Engineer: The target is an ADF-H domain-containing protein: MNREVKVDTPEILEAYERVRSDKDETNWLLLSNASGKDKELTLTATGSGGLDELTSRFDEGQGQFGYVRVEYANDSESTRVKFVLVVWIGREVRGMRMRGVINETNEVKRVLSHFSFDIKTDDKAELKTADVVQKLRRAGGADYNGGRG

The starting design is a 74-residue minibinder: MTLADYEQMHSDYRQAEYMTRRRYERAKAAANTPEGRAGHRLARRHLEEFLELYRRFLVELAAARERDRRERGQ

Backbone model:
Amino acid sequence: MNREVKVDTPEILEAYERVRSDKDETNWLLLSNASGKDKELTLTATGSGGLDELTSRFDEGQGQFGYVRVEYANDSESTRVKFVLVVWIGREVRGMRMRGVINETNEVKRVLSHFSFDIKTDDKAELKTADVVQKLRRAGGADYNGGRG
Amino acid sequence: MTLADYEQMHSDYRQAEYMTRRRYERAKAAANTPEGRAGHRLARRHLEEFLELYRRFLVELAAARERDRRERGQ
């Protein structure tokens, strides 16, 4: 049953490409499964307001996935673009649904596969843009500039 | 599912266990009113439900690891 979660639908793939594109202002997408059924993960929103806007859309009753383009200054001469996957597990999510979220995460990572790291959380305070950028700065050399961790 | 899939899910289960235990401990610490005590009982039930699902997953993981070992000639 777990392998039947379908994430590679046309709508999701199109949104994924928009978020990854330098030419599109869209910089986040939100996948939700409001029905709670394992096979019904769908694209429910996109936007251009960055991680803070994405975070405002997470619902305490749902397991949801955010994929977000984050731009930050690498140094005085350059800007880096990185991608982060957020696995939101709302505080009202229960055990059976928790297993569903785990199954969905596996498939989401296979399809939305280009990201620096993922954050699994039930606390919006862990998703402040400045904190996420700080994490990206520490990881940046491993992702782009070198073979050292 | 491949063994690699099971191992990724194992990592996700460990993180979910940590999250669920934190929710339980917070609810237990806040059990100072009738509402808090009801919340504690609910959080305990959720933790127990999650742990049962995780236990079932661990049985599946062990089987997957054994199948992989046999297929590698070990």
């Amino acid at each position: 049953m777990n392998r039947e979660v379908k994430v590679d639908t046309p709508e999701i793939l199109e949104a994924y490409e928009r978020v990854r594109s330098d030419k599109d202002e869209t910089n986040w997408l939100l996948l939700s499964n409001a029905s709670g059924k394992d096979k019904e993960l769908t694209l429910t929103a996109t936007g251009s307001g960055g991680l803070d806007e994405l975070t405002s859309r997470f619902d305490e009753g749902q397991g949801q996935f955010g994929y977000v383009r984050v731009e930050y200054a690498n140094d005085s001469e350059s800007t880096r673009v990185k991608f982060v996957l957020v696995v939101w597990i709302g505080r009202e999510v229960r055990g059976m649904r928790m297993r569903g979220v785990i199954n969905e995460t596996n498939e989401v990572k296979r399809v939305l596969s280009h990201f620096s790291f993922d954050i699994k959380t039930d606390d919006k305070a862990e998703l402040k843009t400045a904190d996420v950028v700080q994490k990206l700065r520490r990881a940046g050399g491993a992702d782009y500039n070198g073979g050292r961790g | 599912m491949t063994l690699a899939d099971y191992e990724q899910m194992h990592s996700d289960y460990r993180q979910a266990e940590y999250m669920t235990r934190r929710r339980y401990e917070r609810a237990k610490a806040a059990a100072n009113t009738p509402e808090g005590r009801a919340g504690h009982r609910l959080a305990r039930r959720h933790l127990e439900e999650f742990l049962e699902l995780y236990r079932r997953f661990l049985v599946e993981l062990a089987a997957a690891r054994e199948r992989d070992r046999r297929e590698r000639g070990q």

Where do they meet?

Analyst: The structures and binding changes discussed here are all computer predictions, not laboratory measurements. The binder's first helix lies across the target's hydrophobic Ile89, Met98 and Ile102. Around them, binder Asp12 forms salt bridges with target Lys109 and Lys120, Arg22 with Glu126, and Arg23 with Asp122. The second helix meets target Arg94, Met96, Met98 and Arg99. Every residue we number above 74 is the target's, and the rest are the binder's.

Engineer: With that as the parent sequence, what does L53A do?

Analyst: It is computed to be unfavorable. Leu53, on the second helix, rests against target Met96 and Arg99. Alanine may be too short to reach them, but the mutant has no reliable pose to confirm this.

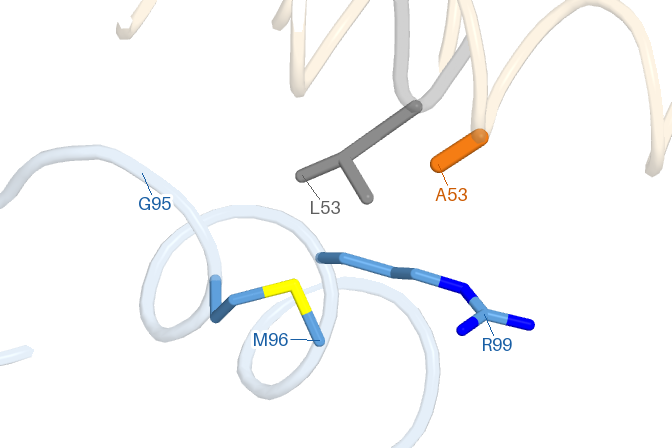
L53A is shown near target Gly95, Met96 and Arg99, with the old side chain gray, the new one orange and target residues blue. The close-ups each come from a single predicted structure, whose polar contacts are dashed; the text goes by what most predictions agree on, which may be fewer bonds.

Engineer: And E49Y, on the same helix?

Analyst: This mutation is also computed to be unfavorable. Glu49 only grazes target Arg94 and Gly95. Losing a negative charge near arginine or adding a bulky ring could matter, though the new complex is too uncertain to say.

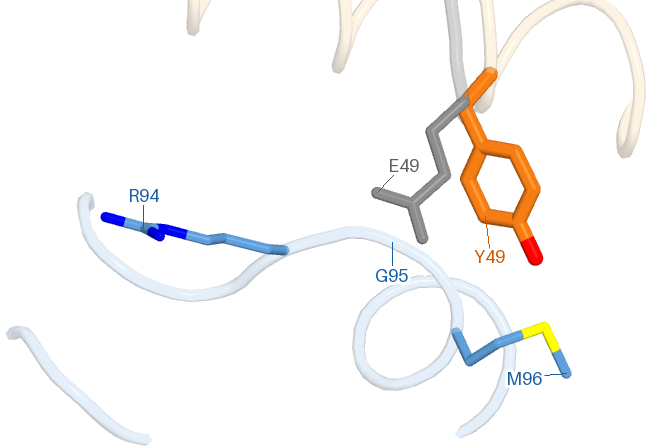
E49Y is shown beside target Arg94, Gly95 and Met96.

Engineer: What about D12Y+R23P, on the first helix?

Analyst: The pair is computed to be strongly unfavorable. Both positions give up salt-bridging side chains, and Arg23 also supplies hydrogen bonds to the target backbone at Ile89 and Gly90. Proline may distort the helix as well. No dependable pose emerges.

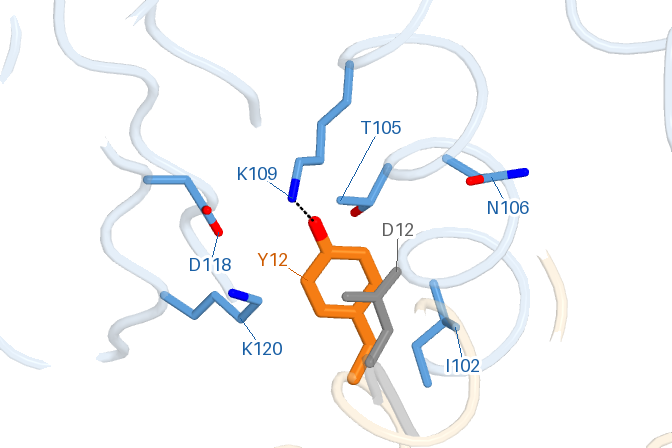
D12Y is shown with target residues including Ile102, Lys109 and Lys120.

Engineer: How does A16P+R23N fare?

Analyst: The prediction is unfavorable, with the binder's placement unresolved. In the parent sequence, Ala16 touches target Met98. Proline lacks the amide hydrogen a helix needs, and asparagine lacks Arg23's reach and charge, so either could be responsible.

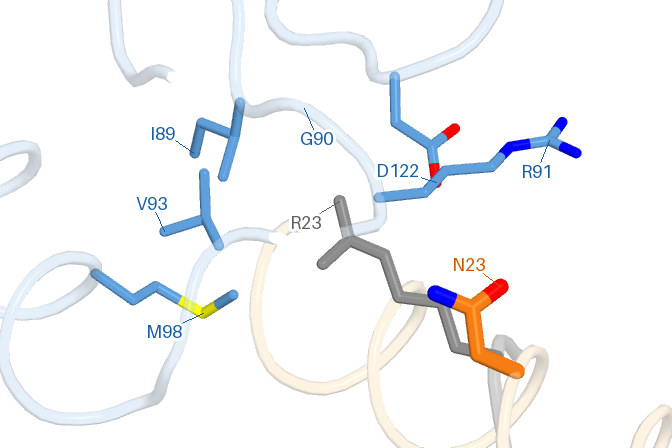
R23N is shown near target Ile89, Gly90, Arg91 and Asp122.

Engineer: And Y13W+R23L?

Analyst: That mutant is computed to be very unfavorable. Tryptophan enlarges a ring that lies against target Ile102, while leucine's side chain can replace neither Arg23's hydrogen bonds nor its salt bridge. The pose is uncertain, and the two effects cannot be separated.

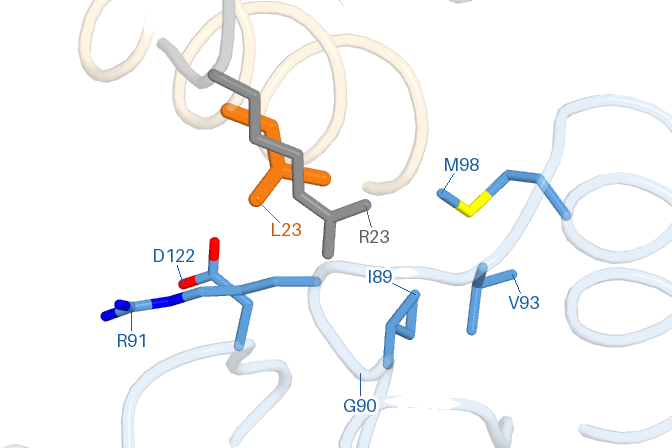
R23L is shown with target Ile89, Gly90, Arg91 and Asp122.

Engineer: What happens with A16V?

Analyst: It is computed to be strongly favorable and becomes the parent sequence. Alanine reaches only target Met98, whereas valine also reaches Ile102, and binder Phe50 gains contact with Ile102 too. The two extra methyl groups probably fill a hydrophobic gap between the proteins.

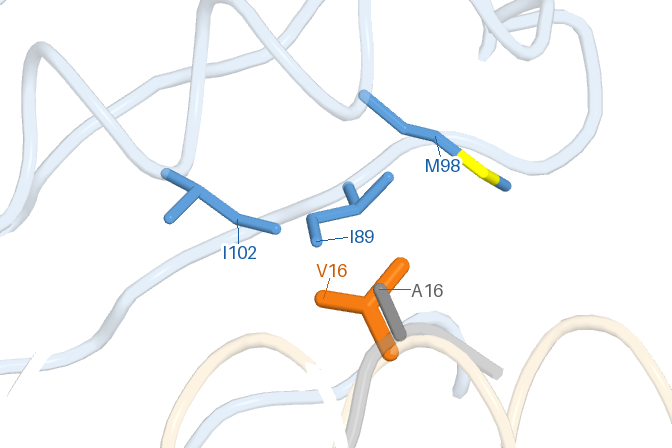
A16V is shown among target Ile89, Met98 and Ile102.

Engineer: On that background, what does L53E+E60R do?

Analyst: The combination is computed to be favorable, so both mutations carry forward. Leu53 lies against target Gly95, Met96 and Arg99, while Glu53 just brushes Met96. Position 60 has no lasting target contact with either side chain. The binder shifts: Asp12 leaves target Lys120 for Arg99 and a hydrogen bond to Asn103, and Met9 leaves Ile102. The new seating may be the benefit, since the mutated residues' own contacts do not explain it.

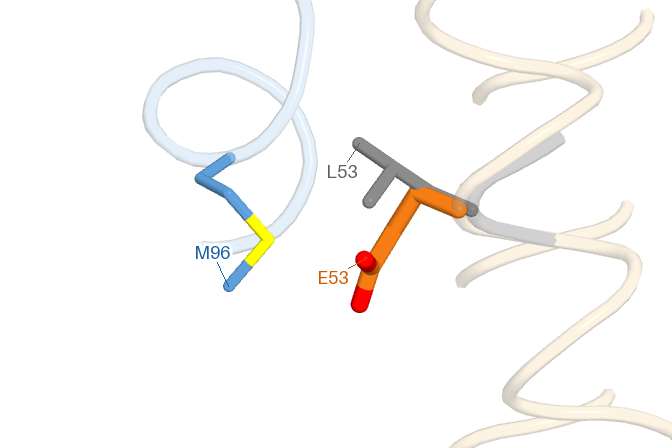
L53E is shown beside target Met96, with the old binder laid onto the new pose.

Engineer: What about D12T?

Analyst: It comes out as unfavorable in the prediction. Threonine keeps the hydrogen bond to target Asn103 and still touches Arg99 and Ile102, but loses the packing against Asn103. Removing a negative charge beside Arg99 may also cost something, even though binder Glu53 now pairs with that arginine.

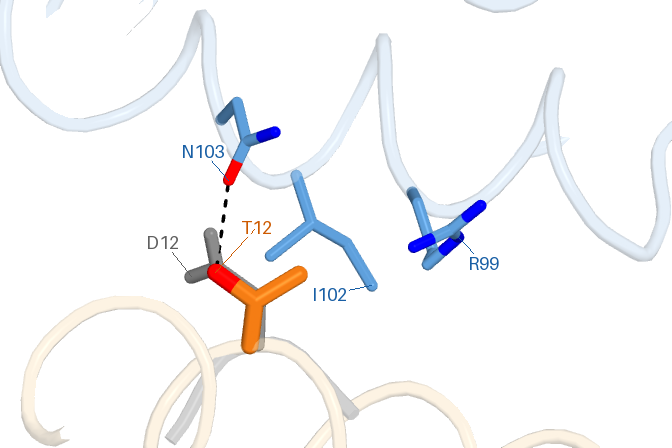
D12T is shown with target Arg99, Ile102 and Asn103.

Engineer: And Q8A+R22H?

Analyst: Together they are computed to be highly unfavorable. Gln8 only skims target Asn106, but Arg22 forms salt bridges with Asp122 and Glu126. Neither replacement holds a steady contact, and packing rearranges along the first helix. Histidine is shorter and mostly neutral, making the lost bridges the likelier cause.

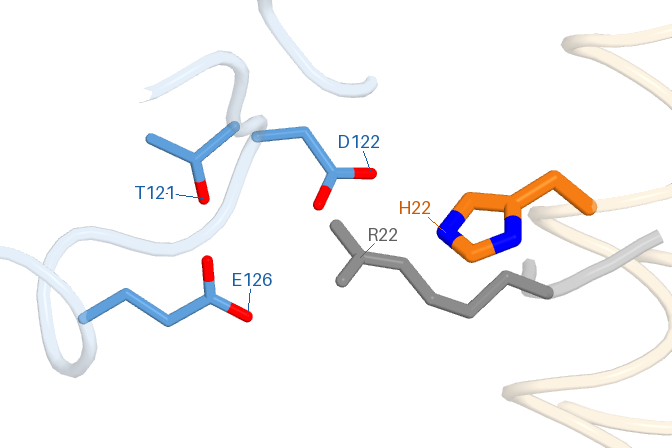
R22H is shown near target Thr121, Asp122 and Glu126.

Engineer: How about T20S+R23A?

Analyst: This is computed to be unfavorable by a wide margin, with no trustworthy pose. Thr20 makes only glancing contact with target Met98. Arg23 hydrogen-bonds to the backbone of Ile89, Gly90, Arg91 and Val93 and pairs with Asp122. Losing that network probably outweighs losing threonine's methyl group.

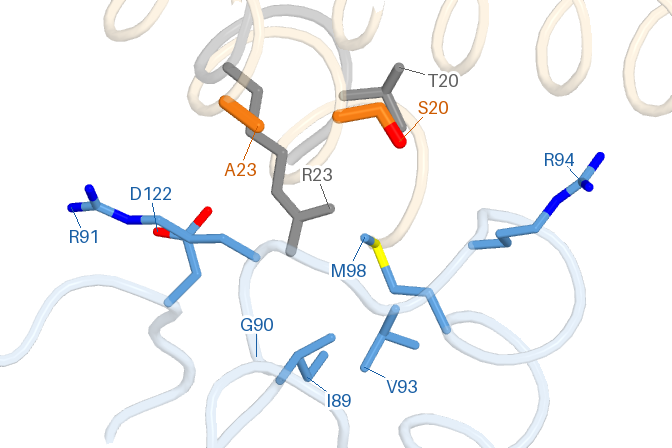
T20S+R23A is shown with target Ile89, Gly90, Arg91, Val93, Met98 and Asp122.

Engineer: What does D12E+M19F give?

Analyst: A favorable computed result, and both mutations join the parent sequence. The longer Glu12 keeps aspartate's contacts and adds a salt bridge to target Arg99. Phe19 keeps methionine's contacts with Met98, Thr121 and Asp122, and its broad ring adds Ile89 and Lys120. Binder Arg26 trades Asp122 for Asp123 and Glu126, Tyr13 gains Met96, and Arg23 loses its bond to Ile89. Either mutation could account for the gain.

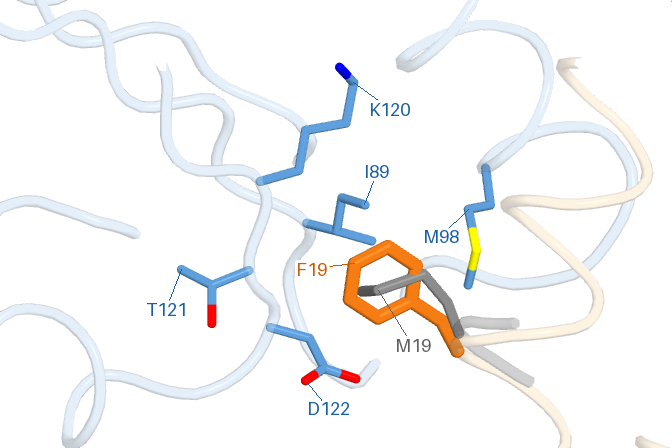
M19F is shown among target Ile89, Met98, Lys120, Thr121 and Asp122.

Engineer: And E12N+H46E?

Analyst: The mutant is computed to be strongly unfavorable. Asn12 retains target Ile102 and the Asn103 hydrogen bond but loses Arg99. Glu46 replaces histidine's hydrogen bond to target Arg94 with a salt bridge, yet binder Glu49 loses its own bridge to Arg94. That exchange may leave little to offset the loss at position 12.

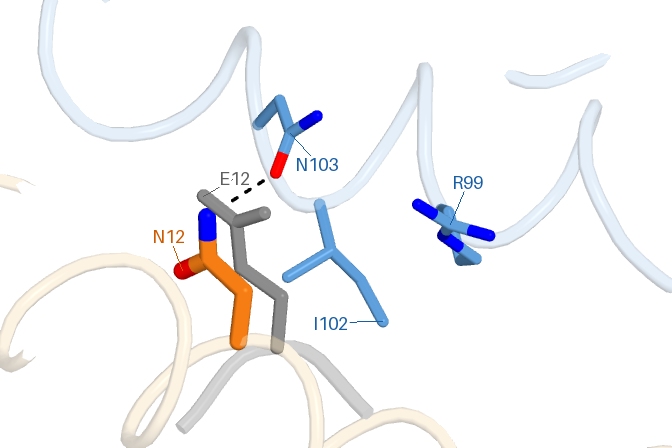
E12N is shown beside target Arg99, Ile102 and Asn103.

Engineer: How does Q15I+F19W compare?

Analyst: It is computed to be unfavorable. Position 15 still touches target Ile102, and tryptophan has the same neighbors as phenylalanine, so the direct contacts offer no explanation. The larger ring may nudge the helix, since Tyr13 loses target Met96 and Arg26 swaps Glu126 for Asp122.

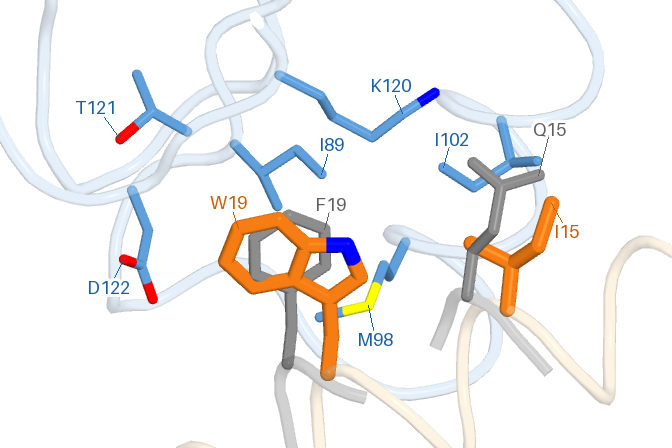
Q15I+F19W is shown with target Ile89, Met98, Ile102 and Lys120.

Engineer: What about Q8R+R23Q?

Analyst: The computed effect is very unfavorable. Position 8 remains peripheral, brushing target Asn103 instead of Asn106. Gln23 only skims the loop that arginine hydrogen-bonds to, and the Asp122 salt bridge disappears. Binder Arg26 also loses its acidic partners and approaches target Arg91, where repulsion is likely.

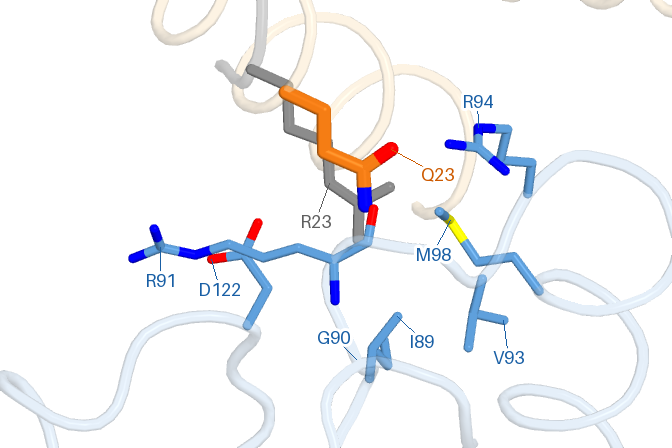
R23Q is shown near target Gly90, Arg91, Val93 and Asp122.

Engineer: And V16L+R23A?

Analyst: That too is computed to be strongly unfavorable, and the binder cannot be placed reliably. Val16 now sits against target Gly95, Met98 and Arg99, where leucine might be crowded. But alanine removes Arg23's network, so leucine cannot be judged separately.

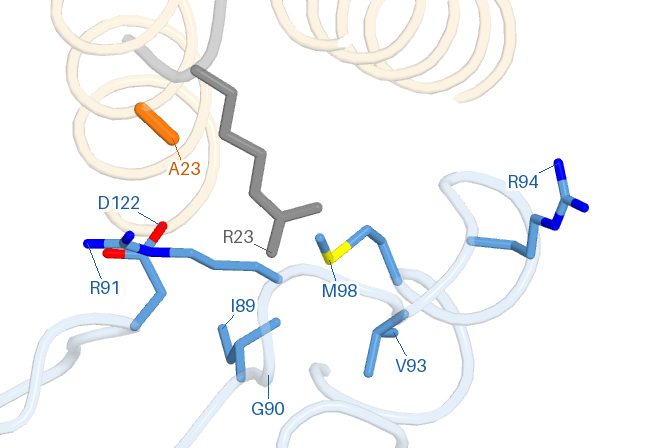
R23A is shown beside target Gly90, Arg91, Val93 and Asp122.

Engineer: What does Y13F do?

Analyst: It is computed to be about neutral, and the parent sequence keeps tyrosine. Both rings lie against target Met96 and Arg99, although binder Glu53 loses its Met96 contact in the mutant. The hydroxyl appears to contribute little.

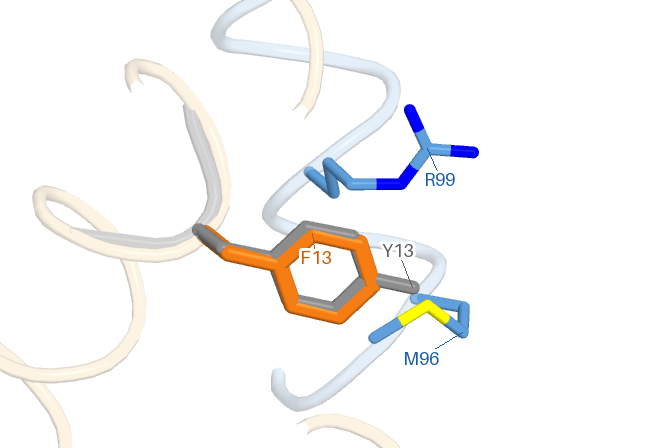
Y13F is shown with target Met96 and Arg99.

Engineer: Which design is best overall?

Analyst: The one carrying D12E+A16V+M19F+L53E+E60R, whose predicted binding is far more favorable than the starting design's: MTLADYEQMHSEYRQVEYFTRRRYERAKAAANTPEGRAGHRLARRHLEEFLEEYRRFLVRLAAARERDRRERGQ

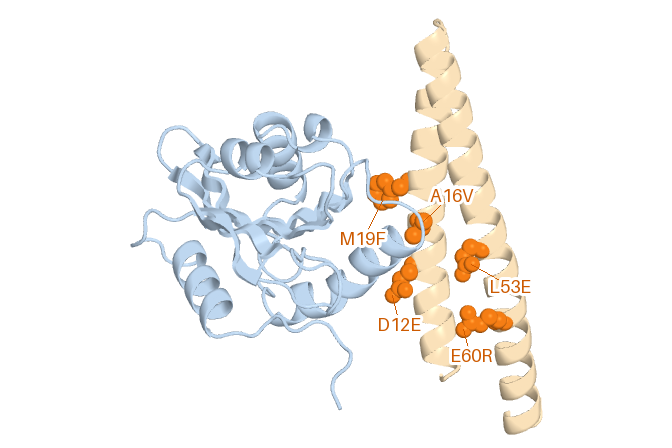
The final complex is shown with the target pale blue, the binder pale orange and the side chains changed from the start as orange spheres.

Engineer: So what does this target want from a binder?

Analyst: The predictions favor a helix with a hydrophobic center and charged flanks. Valine at binder position 16, against target Met98, is the one gain traced to a single mutation. Phenylalanine at 19 covers Ile89 and Met98, and glutamate at 12 engages Arg99 and Asn103, though their benefit is seen only together. Position 13 accepts tyrosine or phenylalanine.

They also favor arginine at 23, linking the target's loop backbone to Asp122, and arginines at 22 and 26 facing the acidic patch of Asp122, Asp123 and Glu126. On the second helix, His46 and Glu49 supply polar partners for target Arg94, and position 53 accommodates glutamate alongside E60R.

The predictions argue against alanine at 53, tyrosine at 49 and neutral residues at 12. Replacing Arg22 or Arg23, putting proline in the first helix and enlarging position 19 to tryptophan also look worth avoiding, although that evidence comes entirely from double mutants.